# Editing a minibinder against an Acidianus DUF2073 protein

A binder that covers a mixed surface has to meet two chemical demands at once: it must shield nonpolar side chains from water, and it must offer partners to the polar groups it buries along the way. The DUF2073 domain-containing protein from Acidianus poses this problem. One target helix carries greasy I101, I103 and L106 alongside polar S100, K104 and H107. Nearby, a strand presents I115 through I118, and R97 and K131 add positive charge.

Target sequence: MKEEIFLARDKCDLKTKMRECELIDLDKIYGLQETKHADLLLNCGELVIIIEETSTMRSADVTQIISTIDNLMKDKEKYGIRTDPKKYIGIVHSNSRVDSIGIKFLHSKTKGKMILNIANCCDDLPKKIRKYFSK

Starting binder sequence: NPVSEEADQMLLQLHNFWIDHDLTSSEQQQIDSLMDAVEAGKFDDDDEAALKALVKEIKAKYQ

Backbone model:
């Protein structure tokens, strides 16, 4: 069991707060593959969210989210996605200050079906995710 | 060019307005110009003043 990862997620209680969605540890999908990938998939049907948990946001975190979303779009069944999602949301969940270079990079990659954003604390994460349901 | 923490927060607010609303082409261009100034390392006091003014204008229009 990946207890350290679940303890961080349990502290934010995302599974309970987003019970209408299926929360998946992406390590379960990638298994022993050495391909870098984001941490979490939240499958909400027509909305798919990819989450990277980090202490300090870096451009590499955004790149990892984008790569995970791109791979998911190419092979939805691998990720248990049987719909054609309208939006793919990437969120960097960071505990510390986010620098402007990272914000610019994230902004420049937000286009079309892919929306990228930052969440700063446990309460901010489900709040931002729910905002996308009404869009 | 490291900008102030206040400026970082305002840039992120503009990004969220970009996501949440149908901004005009002029508003989008102003946001992109500020983001480009950050990337180029040329974010000066004029850019910070423009950032503050744009956030105030967009909040008044869309909130």
């Amino acid at each position: 069991m990946k207890e350290e990862i679940f303890l961080a997620r349990d502290k934010c209680d995302l599974k309970t707060k987003m019970r209408e969605c299926e929360l998946i540890d992406l390590d379960k999908i990638y298994g022993l593959q050495e391909t870098k990938h984001a941490d979490l998939l939240l499958n909400c049907g027509e909305l798919v969210i990819i989450i990277e948990e980090t202490s300090t946001m870096r451009s590499a975190d955004v790149t990892q989210i984008i790569s995970t979303i791109d791979n998911l779009m190419k092979d939805k069944e691998k990720y248990g996605i049987r719909t054609d999602p309208k939006k793919y949301i990437g969120i960097v969940h960071s505990n510390s200050r986010v620098d402007s270079i990272g914000i610019k990079f994230l902004h420049s990659k937000t286009k079309g079906k892919m929306i990228l954003n930052i969440a700063n604390c446990c309460d901010d994460l489900p709040k931002k995710i729910r905002k996308y349901f009404s869009k | 060019n490291p900008v102030s923490e206040e400026a970082d927060q305002m840039l992120l607010q503009l990004h969220n307005f970009w996501i949440d609303h149908d901004l005009t082409s002029s508003e989008q261009q102003q946001i992109d110009s500020l983001m480009d100034a950050v990337e180029a390392g040329k974010f000066d006091d004029d850019d910070e003043a423009a950032l503050k003014a744009l956030v105030k204008e967009i909040k008044a229009k869309y909130q």

The 63-residue binder meets this site mainly through its first two helices. All structures and binding outcomes described here come from computation, not measurement. Each trial makes one edit to the best design so far, and the edit is carried forward only if it is predicted to improve binding.

Trial 1. The first edit is L12T, in binder helix 1, where leucine rests against target I118. Predicted binding is essentially unchanged, so the starting design stays. Threonine only grazes target V98, I103 and I118, while binder D8 and L11 pick up contact with I103, and binder I19 with target N117. These small adjustments may compensate for the shorter side chain.

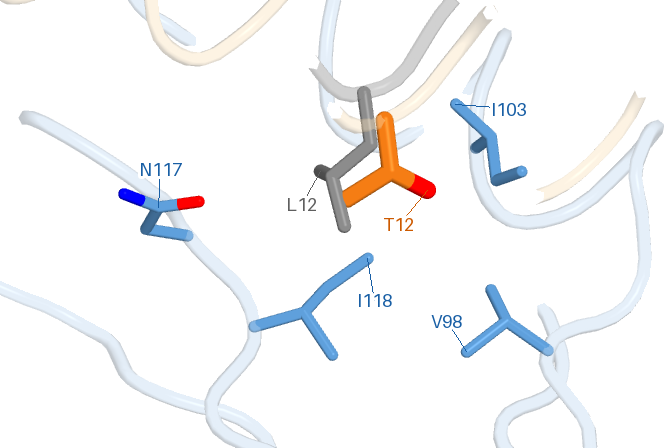
The L12T edit near target V98, I103, N117 and I118, with the old side chain gray, the new one orange and target residues blue. Here and below, any dashes link polar atoms that lie close in one sampled model; some don't hold up in repeat predictions, and the text doesn't count them.

Trial 2. In helix 2, M35L replaces a methionine that lies against target I103, K104 and H107. The edit is predicted to improve binding and is carried forward. Leucine keeps K104 and H107, and binder L11 now covers I103. Binder D8 gains a hydrogen bond to target S100, and binder W18 replaces H15 against target T110. Leucine is less flexible than methionine and may fill this space with less loss of freedom.

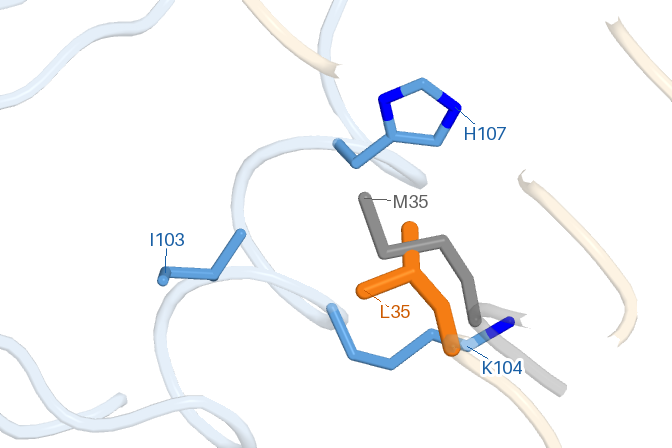
The M35L edit with target I103, K104 and H107.

Trial 3. E5Y puts an aromatic ring early in helix 1, in place of a glutamate that leans on target R97. There is no appreciable predicted change, and E5 stays. Tyrosine leans on the same arginine, suggesting that this contact depends little on which of these side chains supplies it.

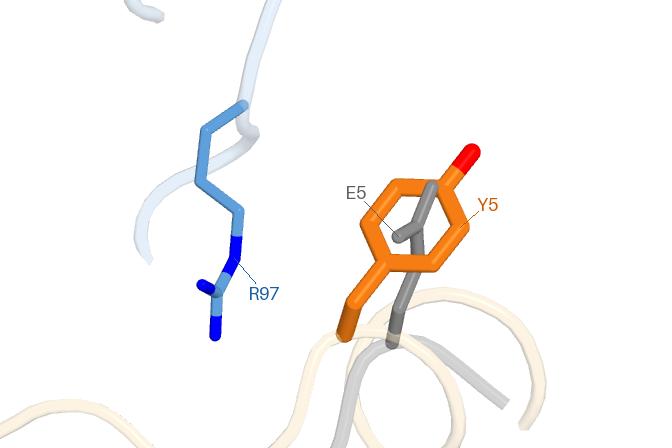
The E5Y edit beside target R97.

Trial 4. Binder D36, in helix 2, forms a salt bridge with target K104, and D36K reverses its charge. The result is a predicted loss, so the edit is dropped. The new lysine hardly reaches K104, and a contact between binder N1 and target R97 also disappears. Placing one positive charge near another probably turns an attraction into a repulsion.

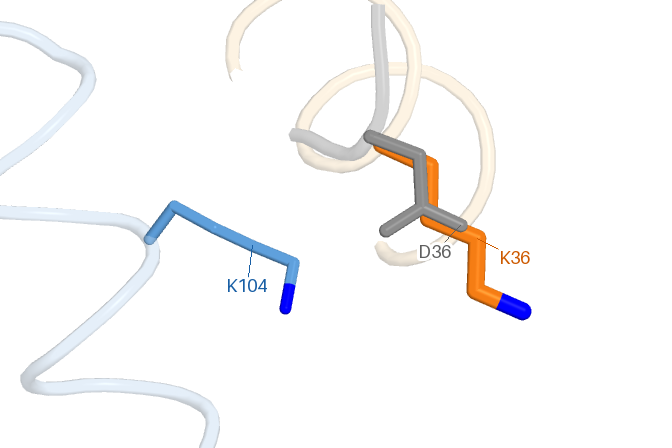
The D36K edit beside target K104.

Trial 5. I19L exchanges one isomer for another late in helix 1, where isoleucine sits on target I115. This brings a predicted gain, and the best design so far now carries L19 and L35. Leucine holds I115 and also reaches target N117, although binder N1 loses touch with target R97. Leucine branches farther from the backbone, which generally suits a helix and may also fit the target strand better.

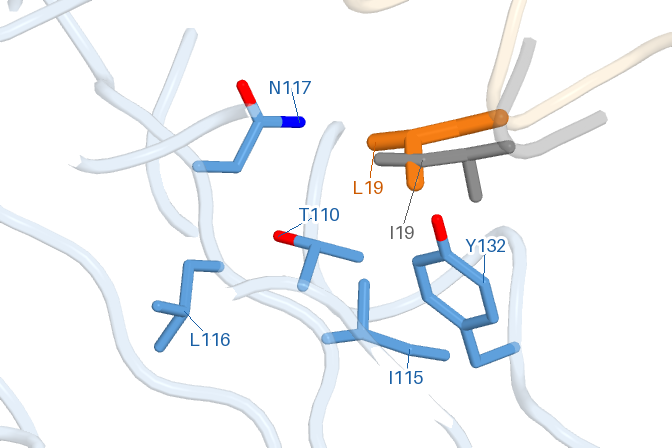
The I19L edit with target T110, I115, L116, N117 and Y132.

Trial 6. D36N turns the aspartate that pairs with target K104 into a neutral amide of similar shape. Predicted binding holds steady, and D36 is retained. A hydrogen bond to K104 replaces the salt bridge. Read with trial 4, this suggests that the position needs a compatible polar partner for the lysine more than it needs a negative charge.

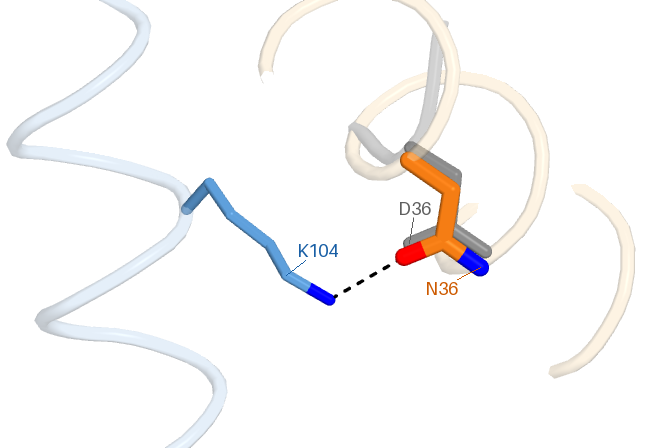
The D36N edit beside target K104.

Trial 7. H15S shortens a histidine in helix 1 that contacts target L106 and H107 and hydrogen bonds to H107 and the backbone of target L116. The edit is predicted to impair binding severely and is discarded. No reliable bound arrangement emerges, so new contacts cannot be described. Serine is probably too small to span the target's helix and strand as the histidine ring does.

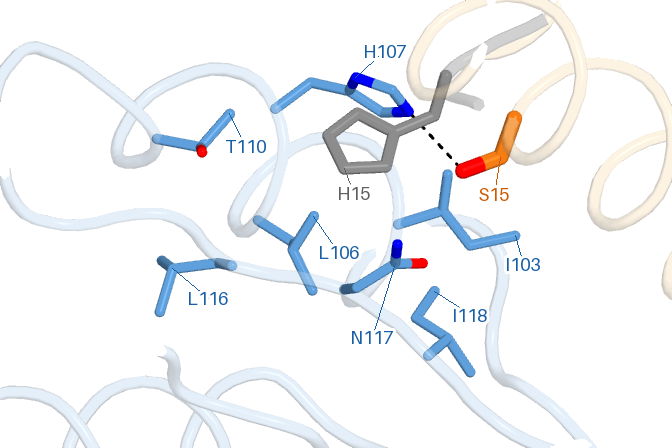
The H15S edit among target I103, L106, H107, T110 and L116 through I118.

Trial 8. At the binder's amino terminus, N1P replaces an asparagine that has no consistent contact with the target. The prediction is about level, and N1 remains. Proline settles against target R97, but a contact made by a presumably mobile chain end seems to be worth little.

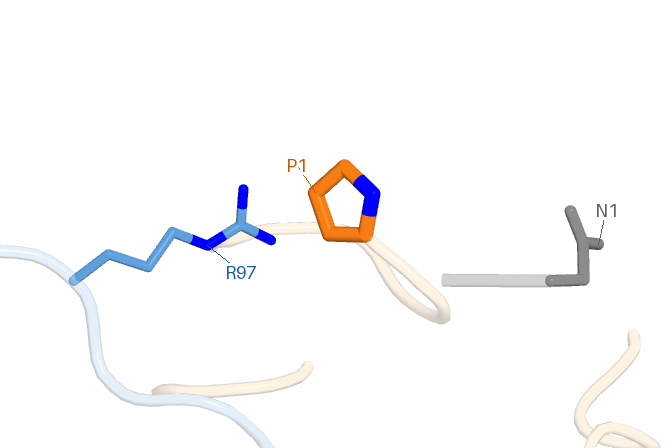
The N1P edit near target R97, with the old binder laid onto the new pose.

Trial 9. S4L enlarges a serine in the loop before helix 1 that only brushes target R97. It is predicted to impair binding and is not kept. Leucine finds no lasting partner, while binder E5 gains a salt bridge to R97 and binder D8 gains contact with target V98. These contacts do not explain the loss. Serine often caps the start of a helix, and removing such a cap is one possible cause.

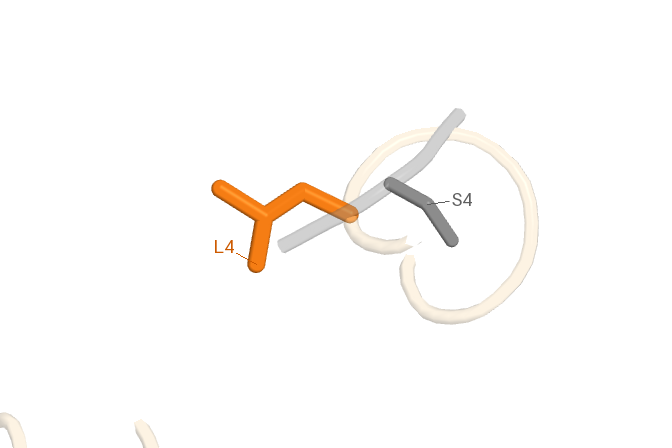
The S4L edit, with no target residue close enough to be drawn.

Trial 10. L35I moves the branch point of the leucine that lies against target K104 and H107. A large predicted loss follows, and L35 stays. Isoleucine touches the same residues, but its surroundings change. Binder D36 loses its salt bridge to K104, E39 loses its packing there, and D8 loses a hydrogen bond to target S100. New hydrogen bonds form from binder D32 to H107 and from the backbones of binder D36 and V38 to K104. Branching next to the backbone may force helix 2 to sit less favorably.

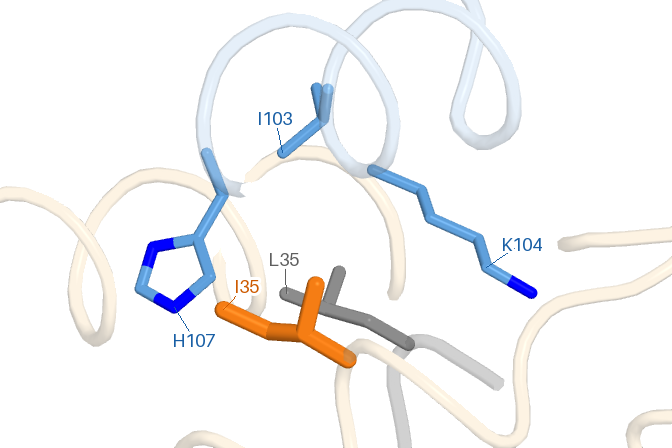
The L35I edit with target I103, K104 and H107.

Trial 11. D32E lengthens an acidic side chain in helix 2 that makes only glancing contact with target H107. Binding is predicted to be much the same, so the edit is set aside. Glutamate also just skims H107, and the extra reach apparently finds nothing useful.

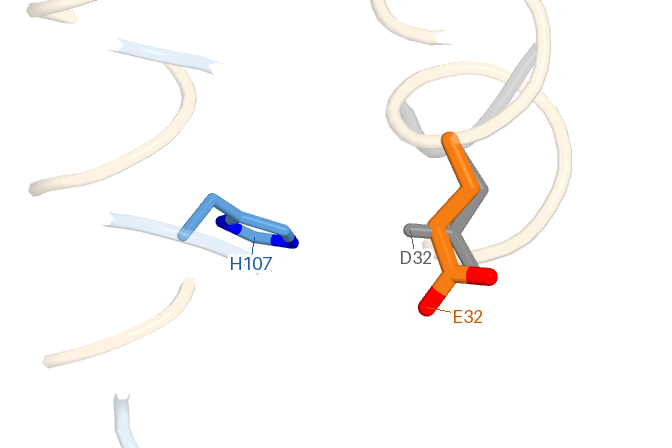
The D32E edit beside target H107.

Trial 12. Binder V38, in helix 2, nestles against target S100 and I101, and V38F swaps it for phenylalanine. Predicted binding is heavily impaired, and valine is kept. The ring touches S100 but loses I101. The space probably suits a compact side chain, so extra hydrophobic bulk does not yield extra packing.

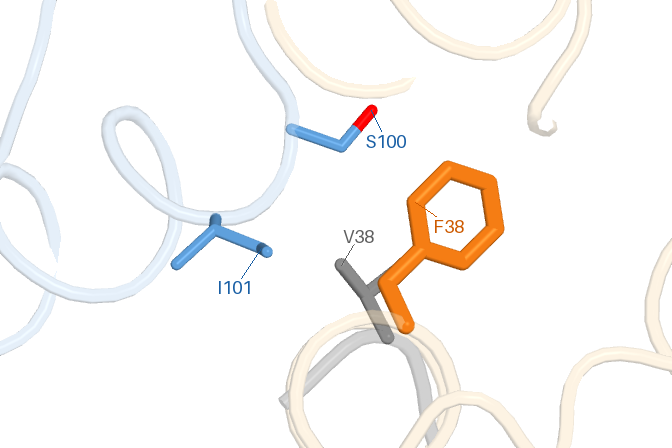
The V38F edit with target S100 and I101.

Trial 13. D8N neutralizes an aspartate in helix 1 that forms a salt bridge with target R97 and both touches and hydrogen bonds to target S100. The predicted effect is negligible, leaving D8 in place. Asparagine stays against S100 and hydrogen bonds to the backbone of target V98, while binder E5 switches from packing to a salt bridge with R97. The charge at position 8 appears dispensable, perhaps in part because E5 can stand in.

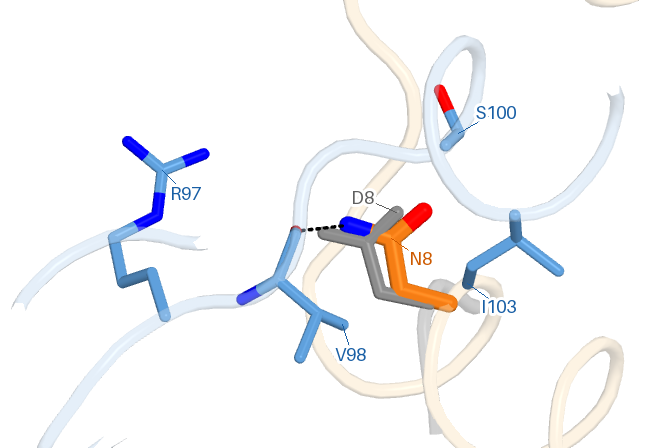
The D8N edit with target R97, V98, S100 and I103.

Trial 14. Q9L makes the next position in helix 1 nonpolar, replacing a glutamine at the fringe of target V98 and N120. There is neither a clear predicted gain nor a clear loss, and Q9 stays. Leucine makes no persistent contact, so it probably has little target surface to bury.

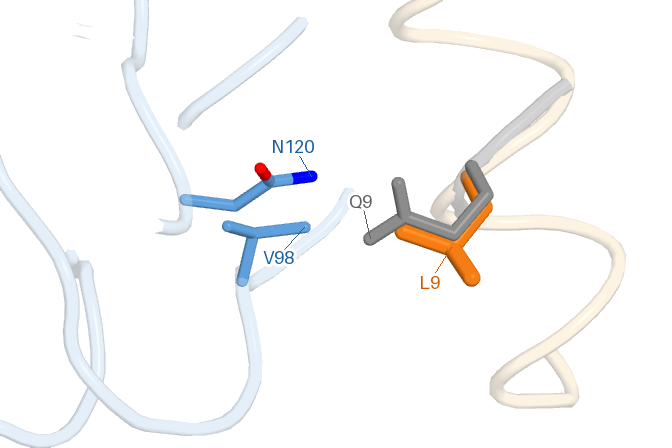
The Q9L edit near target V98 and N120.

Trial 15. D8T places threonine where aspartate pairs with target R97 and hydrogen bonds to target S100. The edit is predicted to improve binding and joins L19 and L35 in the best design so far. Threonine packs against target V98 and S100, although the salt bridge and hydrogen bond are gone and binder E5 leaves R97. Since neutral asparagine gives no advantage, removing the charge is unlikely to be the whole reason. Threonine's methyl group may provide a better nonpolar fit beside V98.

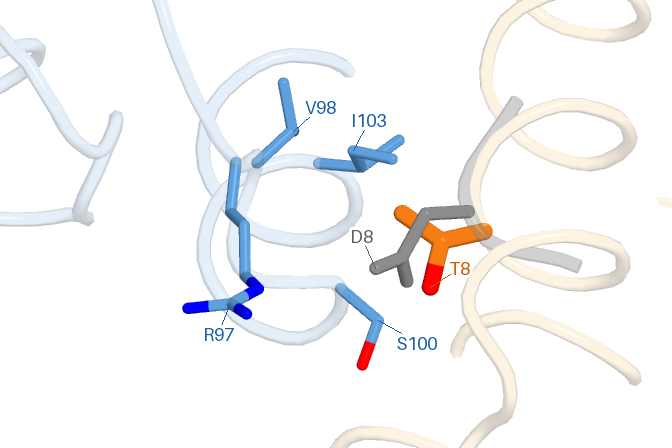
The D8T edit with target R97, V98, S100 and I103.

Trial 16. L35Q introduces a polar amide where leucine meets target K104 and H107. The predicted loss is large, and the edit is rejected. The variant has no dependable docked position, so the cause can only be inferred. Methionine, which is also unbranched near the backbone, is accommodated here, pointing to glutamine's polarity as the likely problem.

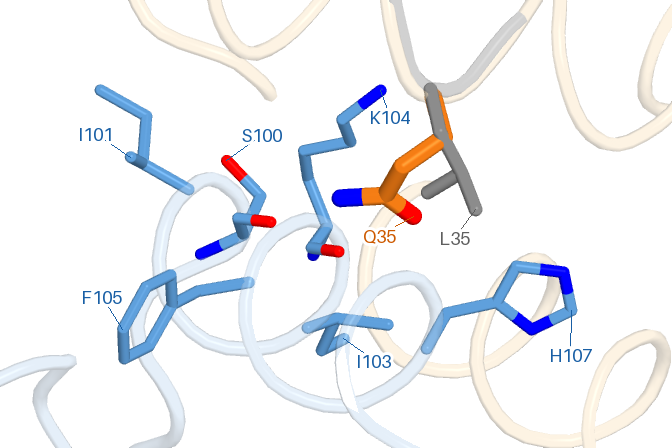
The L35Q edit near target S100, I101, I103, K104, F105 and H107, with the variant laid onto the earlier design's pose.

Trial 17. D32F substitutes an aromatic ring for the aspartate at the edge of target H107. This is predicted to impair binding, so D32 remains. Phenylalanine does pack against H107, and the contacts alone do not account for the loss. Because glutamate is tolerated, the position may prefer a polar or acidic group to a partly exposed ring.

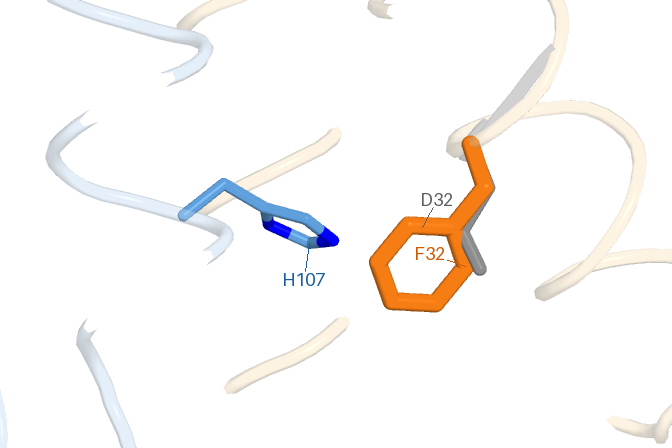
The D32F edit beside target H107.

Trial 18. H15Q offers a flexible amide in place of the histidine that links target L106, H107 and the L116 backbone. It produces a large predicted loss and is not adopted. The binder shifts, leaving glutamine in faint contact with target V98 and I103. Binder T8 loses V98, L11 loses I103, and N16 loses its hydrogen bond to target N117. With serine also failing, hydrogen-bonding ability alone seems insufficient, and the ring's shape probably holds the binder in register.

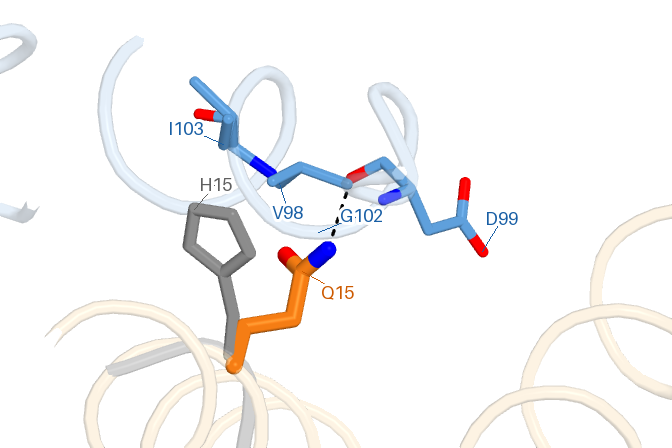
The H15Q edit with target V98, D99, G102 and I103, with the old binder laid onto the new pose.

Trial 19. V38E puts a carboxylate where valine contacts target S100 and I101. The edit is predicted to impair binding greatly, and V38 stays. Glutamate keeps both contacts and hydrogen bonds to S100 and the backbone of I101, but it comes close to the like charge of target D99. Repulsion and the cost of burying a charge probably outweigh the new bonds. Like phenylalanine, glutamate may also be too long for this space.

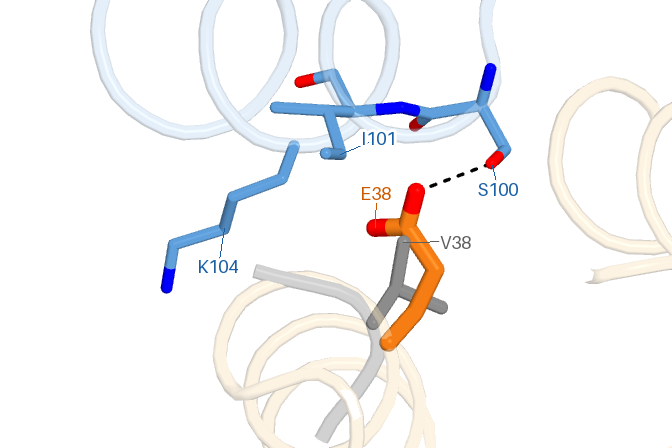
The V38E edit with target S100, I101 and K104.

The best design overall combines D8T, I19L and M35L. It shows a large predicted gain over the start, and its interface is modelled with confidence.

Final binder sequence: NPVSEEATQMLLQLHNFWLDHDLTSSEQQQIDSLLDAVEAGKFDDDDEAALKALVKEIKAKYQ

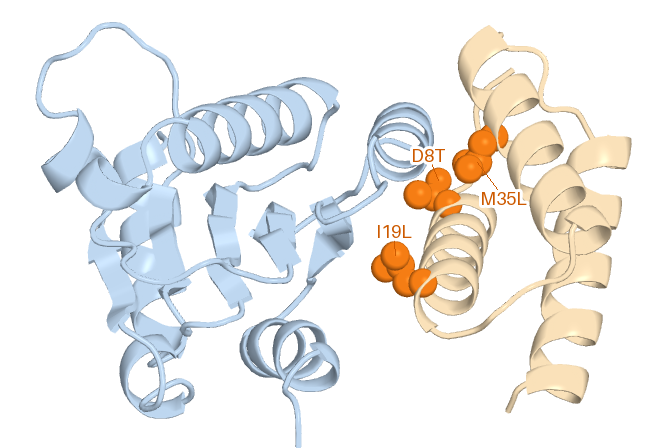
The whole final complex, with the target pale blue, the binder pale orange and the side chains that differ from the start as orange spheres.

For this target, the predictions favor close-fitting side chains at a few binder positions. Position 15 calls for histidine, which packs against the target helix while hydrogen bonding to H107 and the L116 backbone. Position 35 does best with leucine against target K104 and H107, and position 38 with compact, nonpolar valine against target S100 and I101. Threonine is favored at position 8, beside target V98 and S100, and leucine at position 19, on target I115.

Around these, binder L11, L12 and W18 cover target I103, I118 and H107 with T110, respectively. Binder D36 and E39 pair with target K104, while N16 and D20 engage target K131. Of this group, position 12 tolerates threonine and position 36 tolerates asparagine, and the rest are untested. The edits at positions 1, 5 and 9 offer no predicted advantage.

The predictions argue against serine or glutamine at 15, isoleucine or a polar side chain at 35, bulk or negative charge at 38, and positive charge at 36. They also disfavor large hydrophobic groups at peripheral positions 4 and 32. At this site, an added contact is a weaker guide to predicted binding than how well a side chain's shape and polarity match its surroundings.